Mutating a minibinder against a MarR family regulator

The starting design is a 93-residue minibinder that rests two helices against its target, a DNA-binding MarR family transcriptional regulator from Actinomycetes. All structures and binding effects here are predicted by computer, not measured in a laboratory.

Target sequence: MQRAPERLSSGEIAVWRKFLRAHATVVRQLEADLLGAHSLPLASYDVLVQLVEAPEHKLRMTELADAVLLSRSGLTRLVDRLEREGLVTREACVSDARGLFAVLTQAGYDRLRSATGTHLRGVSELVVSKLDPEDLAALDRAMDKLLS

Starting binder sequence: GELERRINAMLARYRKFAEDFMAFVDAAVANATPDSEDDLQFLQFLAVSMRDAYRRQAKKAADELGSRRAERTLLRLAQELDDYAELLLDVLN

On the binder's first helix, Phe17 lies against the target's loop residues Ala54 and Pro55, and Phe24 against its Val52, His57 and Tyr109. On the second, Gln41, Phe42, Phe45 and Leu46 cover a largely nonpolar helical surface. The binder's Ser49, Ala53 and Arg56 surround the target's Glu53, while Asp38 and Asp39 form salt bridges with the target's Arg121 and Arg113.

1. Is it true that Phe17Met + Phe45His would impair recognition of the target? Not true; predicted recognition improves, and this variant becomes the running best. The flexible Met17 adds the target's Glu53 to its Ala54 and Pro55 contacts, while His45 keeps the target's Thr116 and Leu120 but loses Val49. The binder shifts, bringing its Arg13 and Tyr14 onto the target's Pro55 and taking Phe24 out of contact. This variant alone cannot say which mutation helps.

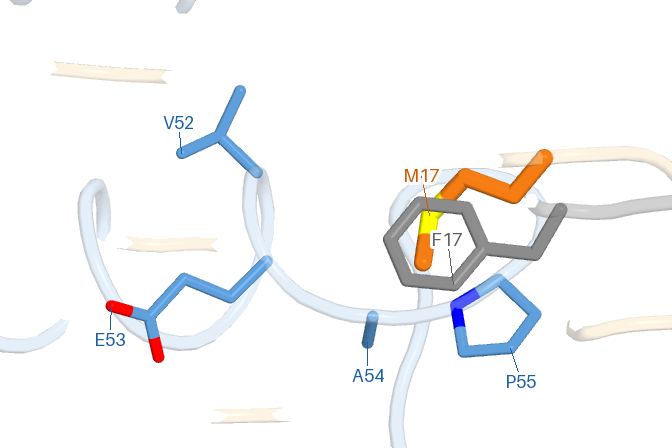
Phe17Met near the target's Val52 to Pro55, with the old binder laid onto the new pose (old side chain gray, new orange, target residues blue). Here and below, any dashes link polar atoms that lie close in one sampled model; the discussion ignores those that don't recur across predictions.

2. So if I introduce Tyr14Phe + Leu46Gln, does binding go down? Yes, predicted binding drops sharply, and the binder cannot be placed reliably. In the running best, Tyr14 meets the target's Pro55 and Leu46 its Val52. A polar amide facing valine seems a likelier problem than a missing hydroxyl.

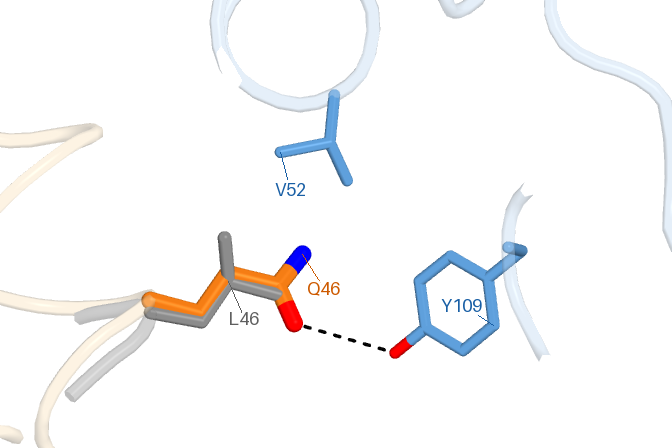
Leu46Gln near the target's Val52 and Tyr109.

3. Does Met17Val + Phe42Gln give a stronger binder, a weaker binder or no change? A much weaker binder is predicted, with no dependable placement. Valine may be too short for the loop that Met17 covers, and glutamine removes the ring lying across the target's Tyr109, Leu112, Arg113 and Thr116.

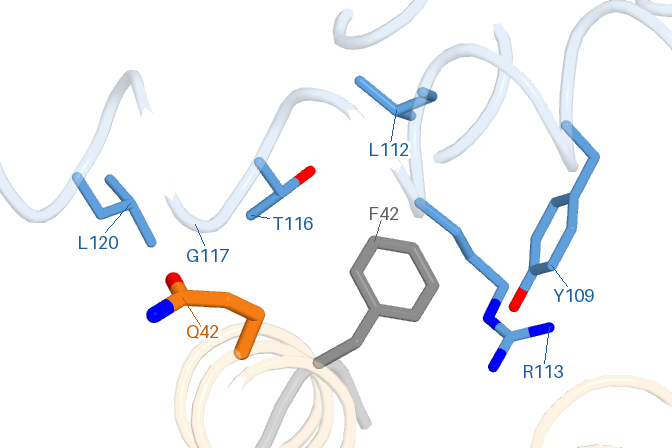
Phe42Gln among the target's Tyr109, Leu112, Arg113 and Thr116.

4. How is the thermodynamic favourability of binding affected by Leu46Ile + Ser49Lys? It is computed to fall steeply. Ile46 only grazes the target's Val52, where leucine sat firmly. Lys49 lies against the target's Val49 and Glu53 but loses serine's hydrogen bond to Glu53, and no salt bridge replaces it despite the opposite charges.

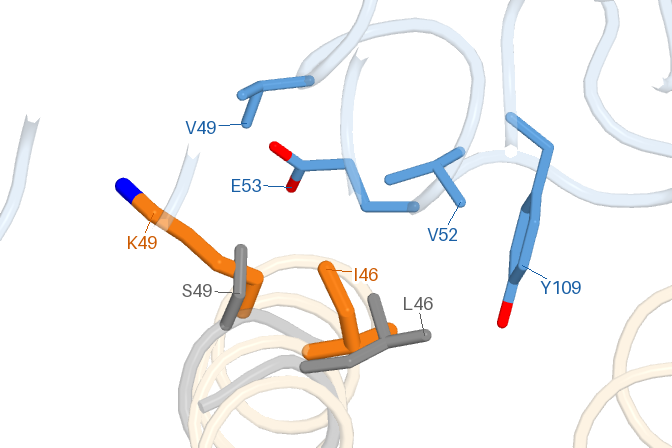
Ser49Lys + Leu46Ile near the target's Val49, Val52 and Glu53.

5. In your opinion, does Met17Tyr + Asp39Trp + Phe42Lys push affinity up or down? Far down, by prediction, leaving the binding position uncertain. Tryptophan cannot keep Asp39's salt bridge to the target's Arg113, and lysine puts a positive charge where Phe42 touched that same arginine. Tyrosine may also crowd the target's loop.

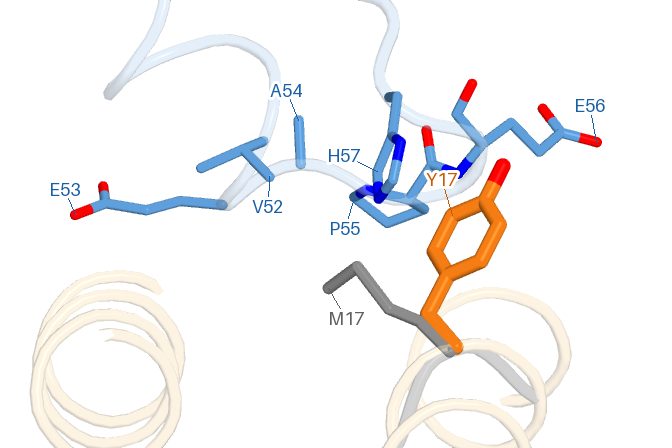
Met17Tyr near the target's Val52 to His57, with the variant laid onto the earlier pose.

6. Does Phe42Ile + Leu43Ala + Ser49Val weaken the interaction? Yes, the modelled interaction weakens greatly, and no trustworthy arrangement emerges. Isoleucine lacks Phe42's broad face, alanine trims a side chain that only brushed the target's Tyr109, and valine cannot hydrogen-bond to the target's Glu53. Staying nonpolar at binder position 42 may not be enough.

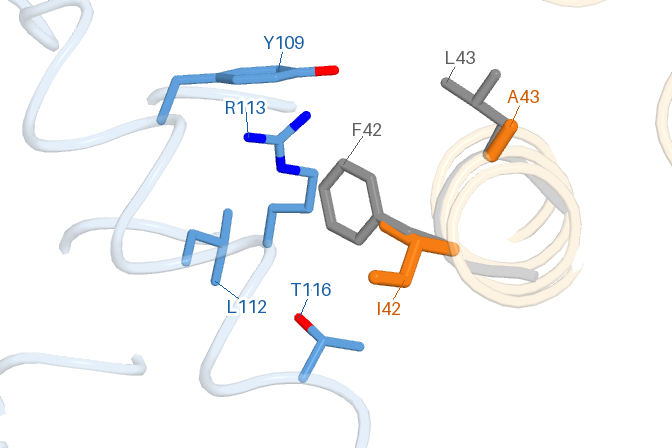
Phe42Ile + Leu43Ala near the target's Tyr109, Leu112, Arg113 and Thr116, with the variant laid onto the earlier pose.

7. Met17Phe + Phe42Asn would impair recognition: true? True, predicted recognition is severely impaired, and the docking is uncertain. Phe17 restores the starting residue, while the small, polar Asn42 replaces a central aromatic contact. The lost ring is the likelier cause, though it is not tested alone.

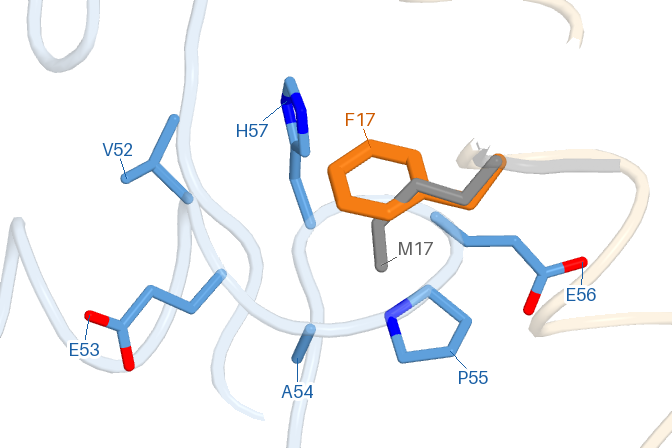
Met17Phe near the target's Val52 to His57, with the variant laid onto the earlier pose.

8. If I introduce just Leu46Val, does binding go down? Yes, it is predicted to drop a long way. The shorter side chain no longer stays against the target's Val52, and the binder's Ser49 loses its hydrogen bond to the target's Glu53. New contacts, a hydrogen bond from His45 to the target's Tyr45 and Met50 against its Glu53, apparently do not compensate in this background.

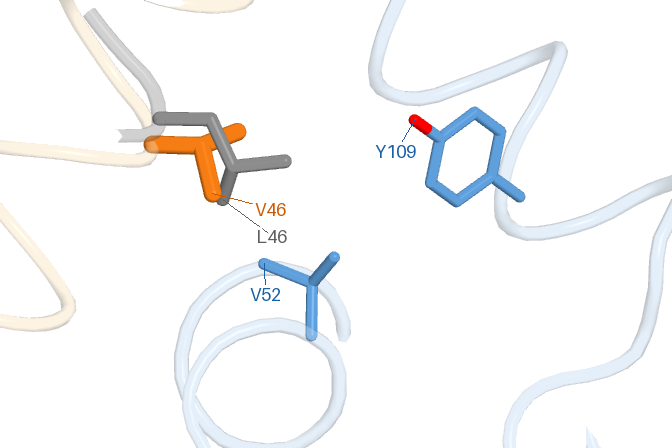
Leu46Val near the target's Val52 and Tyr109.

9. Where does Arg13Met + Met17Lys + Ser49Tyr belong: stronger, weaker or unchanged? Much weaker in the prediction, with no credible placement. Both of the first two mutations alter residues touching the target's Pro55, and a bulky ring replaces the small serine bonded to its Glu53. Any of these could be responsible.

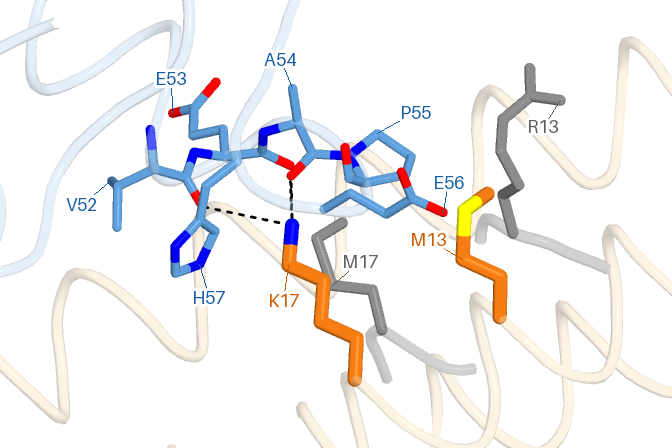
Met17Lys + Arg13Met near the target's Val52 to His57.

10. What does Asp39Asn do to the favourability of binding? Predicted favourability goes down. The salt bridge with the target's Arg113 dwindles to a glancing contact. Asparagine is nearly the same shape as aspartate, so the lost charge is the probable reason.

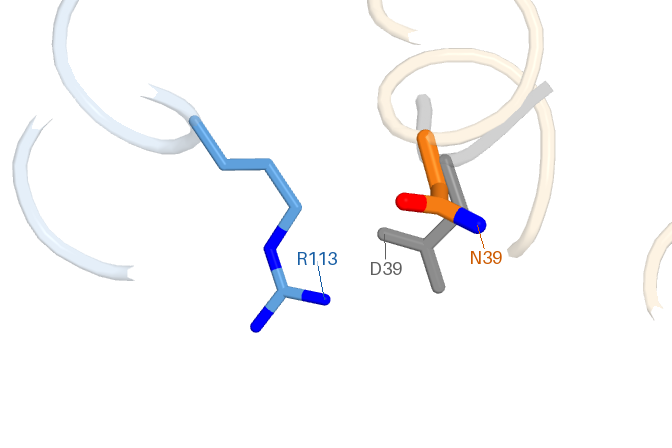
Asp39Asn beside the target's Arg113.

11. Would you expect Asp39Tyr + Leu43Ile + His45Asn to move affinity up or down? Predicted affinity goes far down, and the binder's position is unresolved. Tyrosine removes the charge facing the target's Arg113, Ile43 reshapes a marginal contact with its Tyr109, and asparagine offers less surface to its Thr116 and Leu120. Their separate effects are unknown.

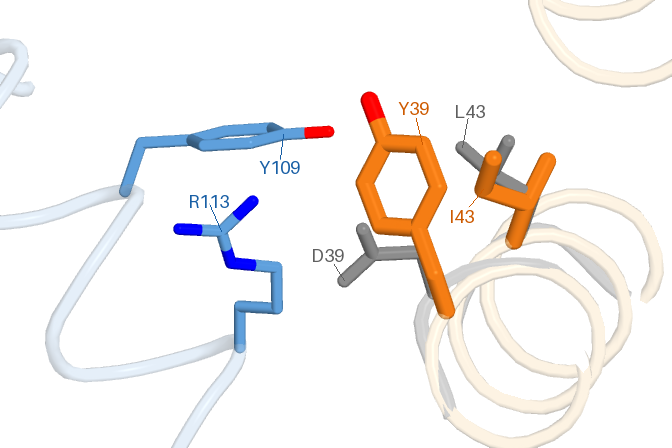
Asp39Tyr + Leu43Ile near the target's Tyr109 and Arg113, with the variant laid onto the earlier pose.

12. Does His45Phe weaken the interaction? No, the modelled interaction tightens, giving a new running best. Phe45 regains the target's Val49 while keeping Thr116 and Leu120, a mostly nonpolar patch that probably prefers the more hydrophobic ring. The binder's Met50 joins the target's Glu53, which Ser49 now holds only by its hydrogen bond. The design differs from the start by Phe17Met alone, so that mutation explains the first variant's gain.

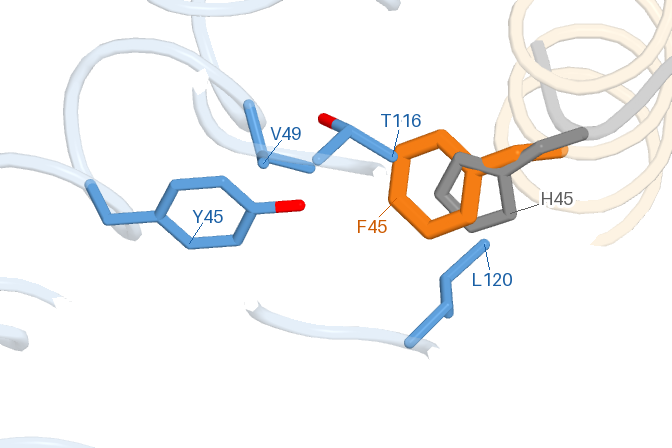
His45Phe among the target's Tyr45, Val49, Thr116 and Leu120.

13. Is it true that Arg13Tyr + Phe45Met + Ser49Leu would impair recognition? True, predicted recognition suffers badly. Met45 loses the target's Val49, and Leu49 touches Val49 and Glu53 without serine's hydrogen bond. The binder's Met17 slips off the target's Glu53 and Ala54, and Met50 also leaves Glu53. These losses seem to outweigh the gains: Tyr13 bonds to the target's Glu56 backbone, Asp38 pairs with its Arg121, and Gln41 meets its Leu120.

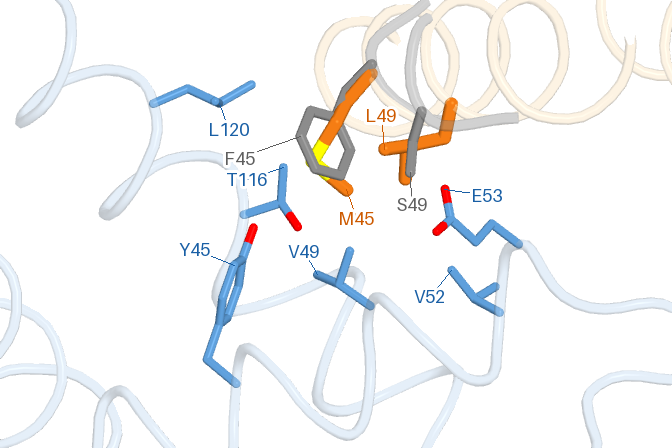
Phe45Met + Ser49Leu near the target's Val49, Glu53, Thr116 and Leu120.

14. And if I introduce Phe42Met + Phe45Ile + Met50Arg, does binding go down? Yes, computed binding drops heavily, with no convincing fit. Both central rings are removed, and arginine replaces the methionine lying against the target's Glu53. Any attraction it offers apparently cannot make up for the lost aromatic surface.

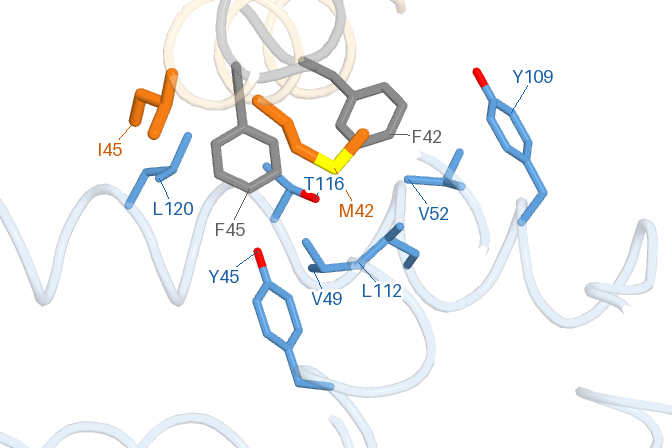
Phe42Met + Phe45Ile near the target's Val49, Tyr109, Leu112, Thr116 and Leu120.

15. Would you sort Met17His + Phe24His + Leu46Val as stronger, weaker or unchanged? Stronger, by prediction, and all three pass into the running best. His17 keeps methionine's loop contacts and adds hydrogen bonds to the backbone of the target's Val52, Glu53 and Ala54. His24 only skims the target's Tyr109, while Val46, harmful alone earlier, now reaches its Val52. The binder's Arg13 gains a salt bridge with the target's Glu56, and Gln41 and Ser49 settle against its Leu120 and Glu53. The backbone bonds are a plausible cause, but no mutation is isolated.

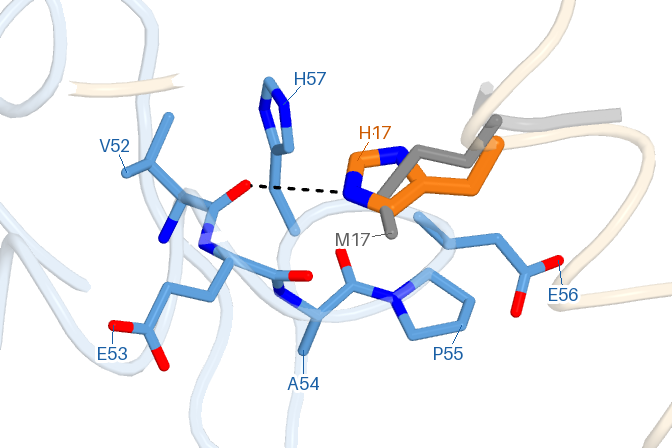
Met17His near the target's Val52 to His57.

16. How does Tyr14Phe affect the favourability of binding? It is predicted to stay about the same, so the running best keeps tyrosine. Either ring rests on the target's Pro55, suggesting that the hydroxyl adds little. This points to Leu46Gln as the trouble in the second variant, although the background differs.

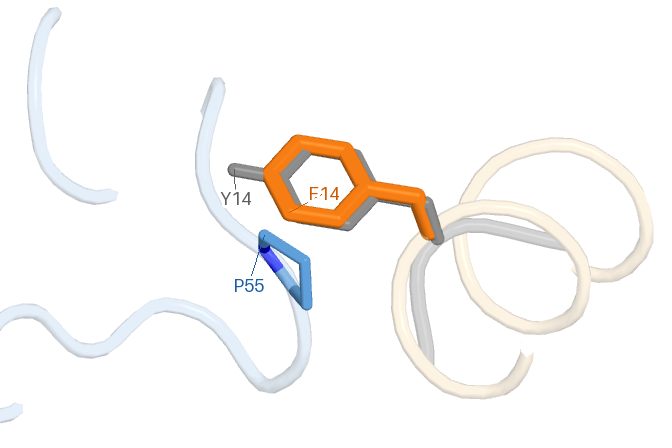
Tyr14Phe beside the target's Pro55.

17. What is your view of His17Val: does affinity go up or down? Predicted affinity goes far down. Valine touches only the target's Pro55, and its side chain cannot make histidine's bonds to the loop backbone. The binder's Ser49 also loses its hydrogen bond to the target's Glu53, and a restored salt bridge from Asp39 to the target's Arg113 does not rescue it. Both reach and hydrogen bonding probably matter here.

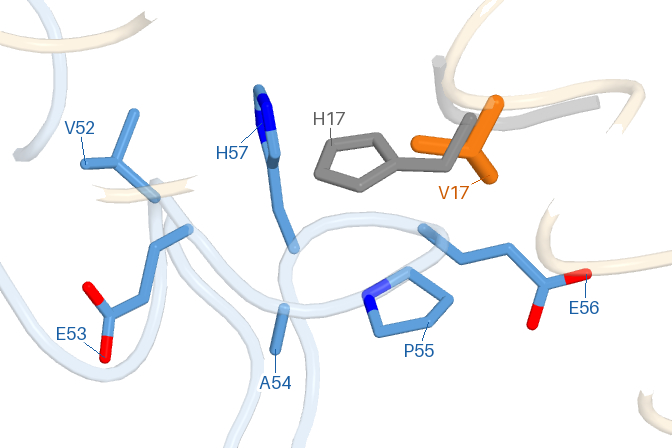
His17Val near the target's Val52 to His57.

The overall best is variant 15, which differs from the start by Phe17His + Phe24His + Leu46Val. It is predicted to bind far better than the starting design, and its interface is modelled with confidence.

Final binder sequence: GELERRINAMLARYRKHAEDFMAHVDAAVANATPDSEDDLQFLQFVAVSMRDAYRRQAKKAADELGSRRAERTLLRLAQELDDYAELLLDVLN

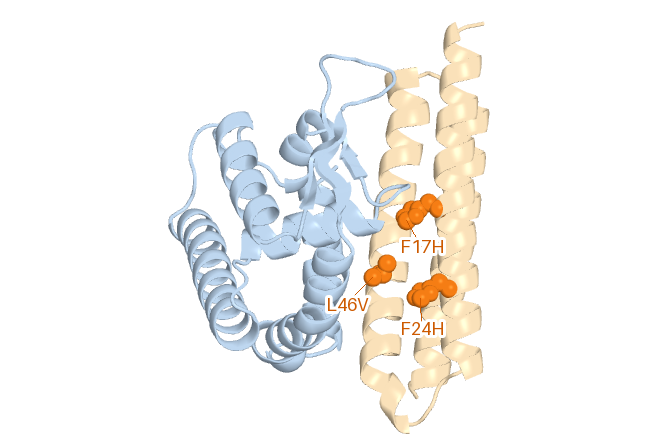
The whole final complex, with the target pale blue, the binder pale orange and side chains that differ from the start as orange spheres.

So what does this target want? At its Val52 to Glu56 stretch, the predictions favor a binder residue 17 that reaches the backbone and hydrogen-bonds to it, as histidine does, supported by a ring at 14 and arginine at 13. On its helical surface, they favor phenylalanine at binder positions 42 and 45 and a nonpolar residue at 46 that meets the target's Val52; valine manages this only alongside the two histidines. Around the target's Glu53, they favor the binder's small, hydrogen-bonding Ser49, with Met50 and Ala53 alongside and Arg56 supplying a salt bridge.

The predictions disfavor valine at binder position 17 and histidine at 45. Neutralizing Asp39 also costs predicted binding, although its salt bridge is not part of the final interface. Every variant replacing Phe42 or Ser49 fares far worse, but always with other mutations present, so keeping those two is a strong hint rather than an isolated result.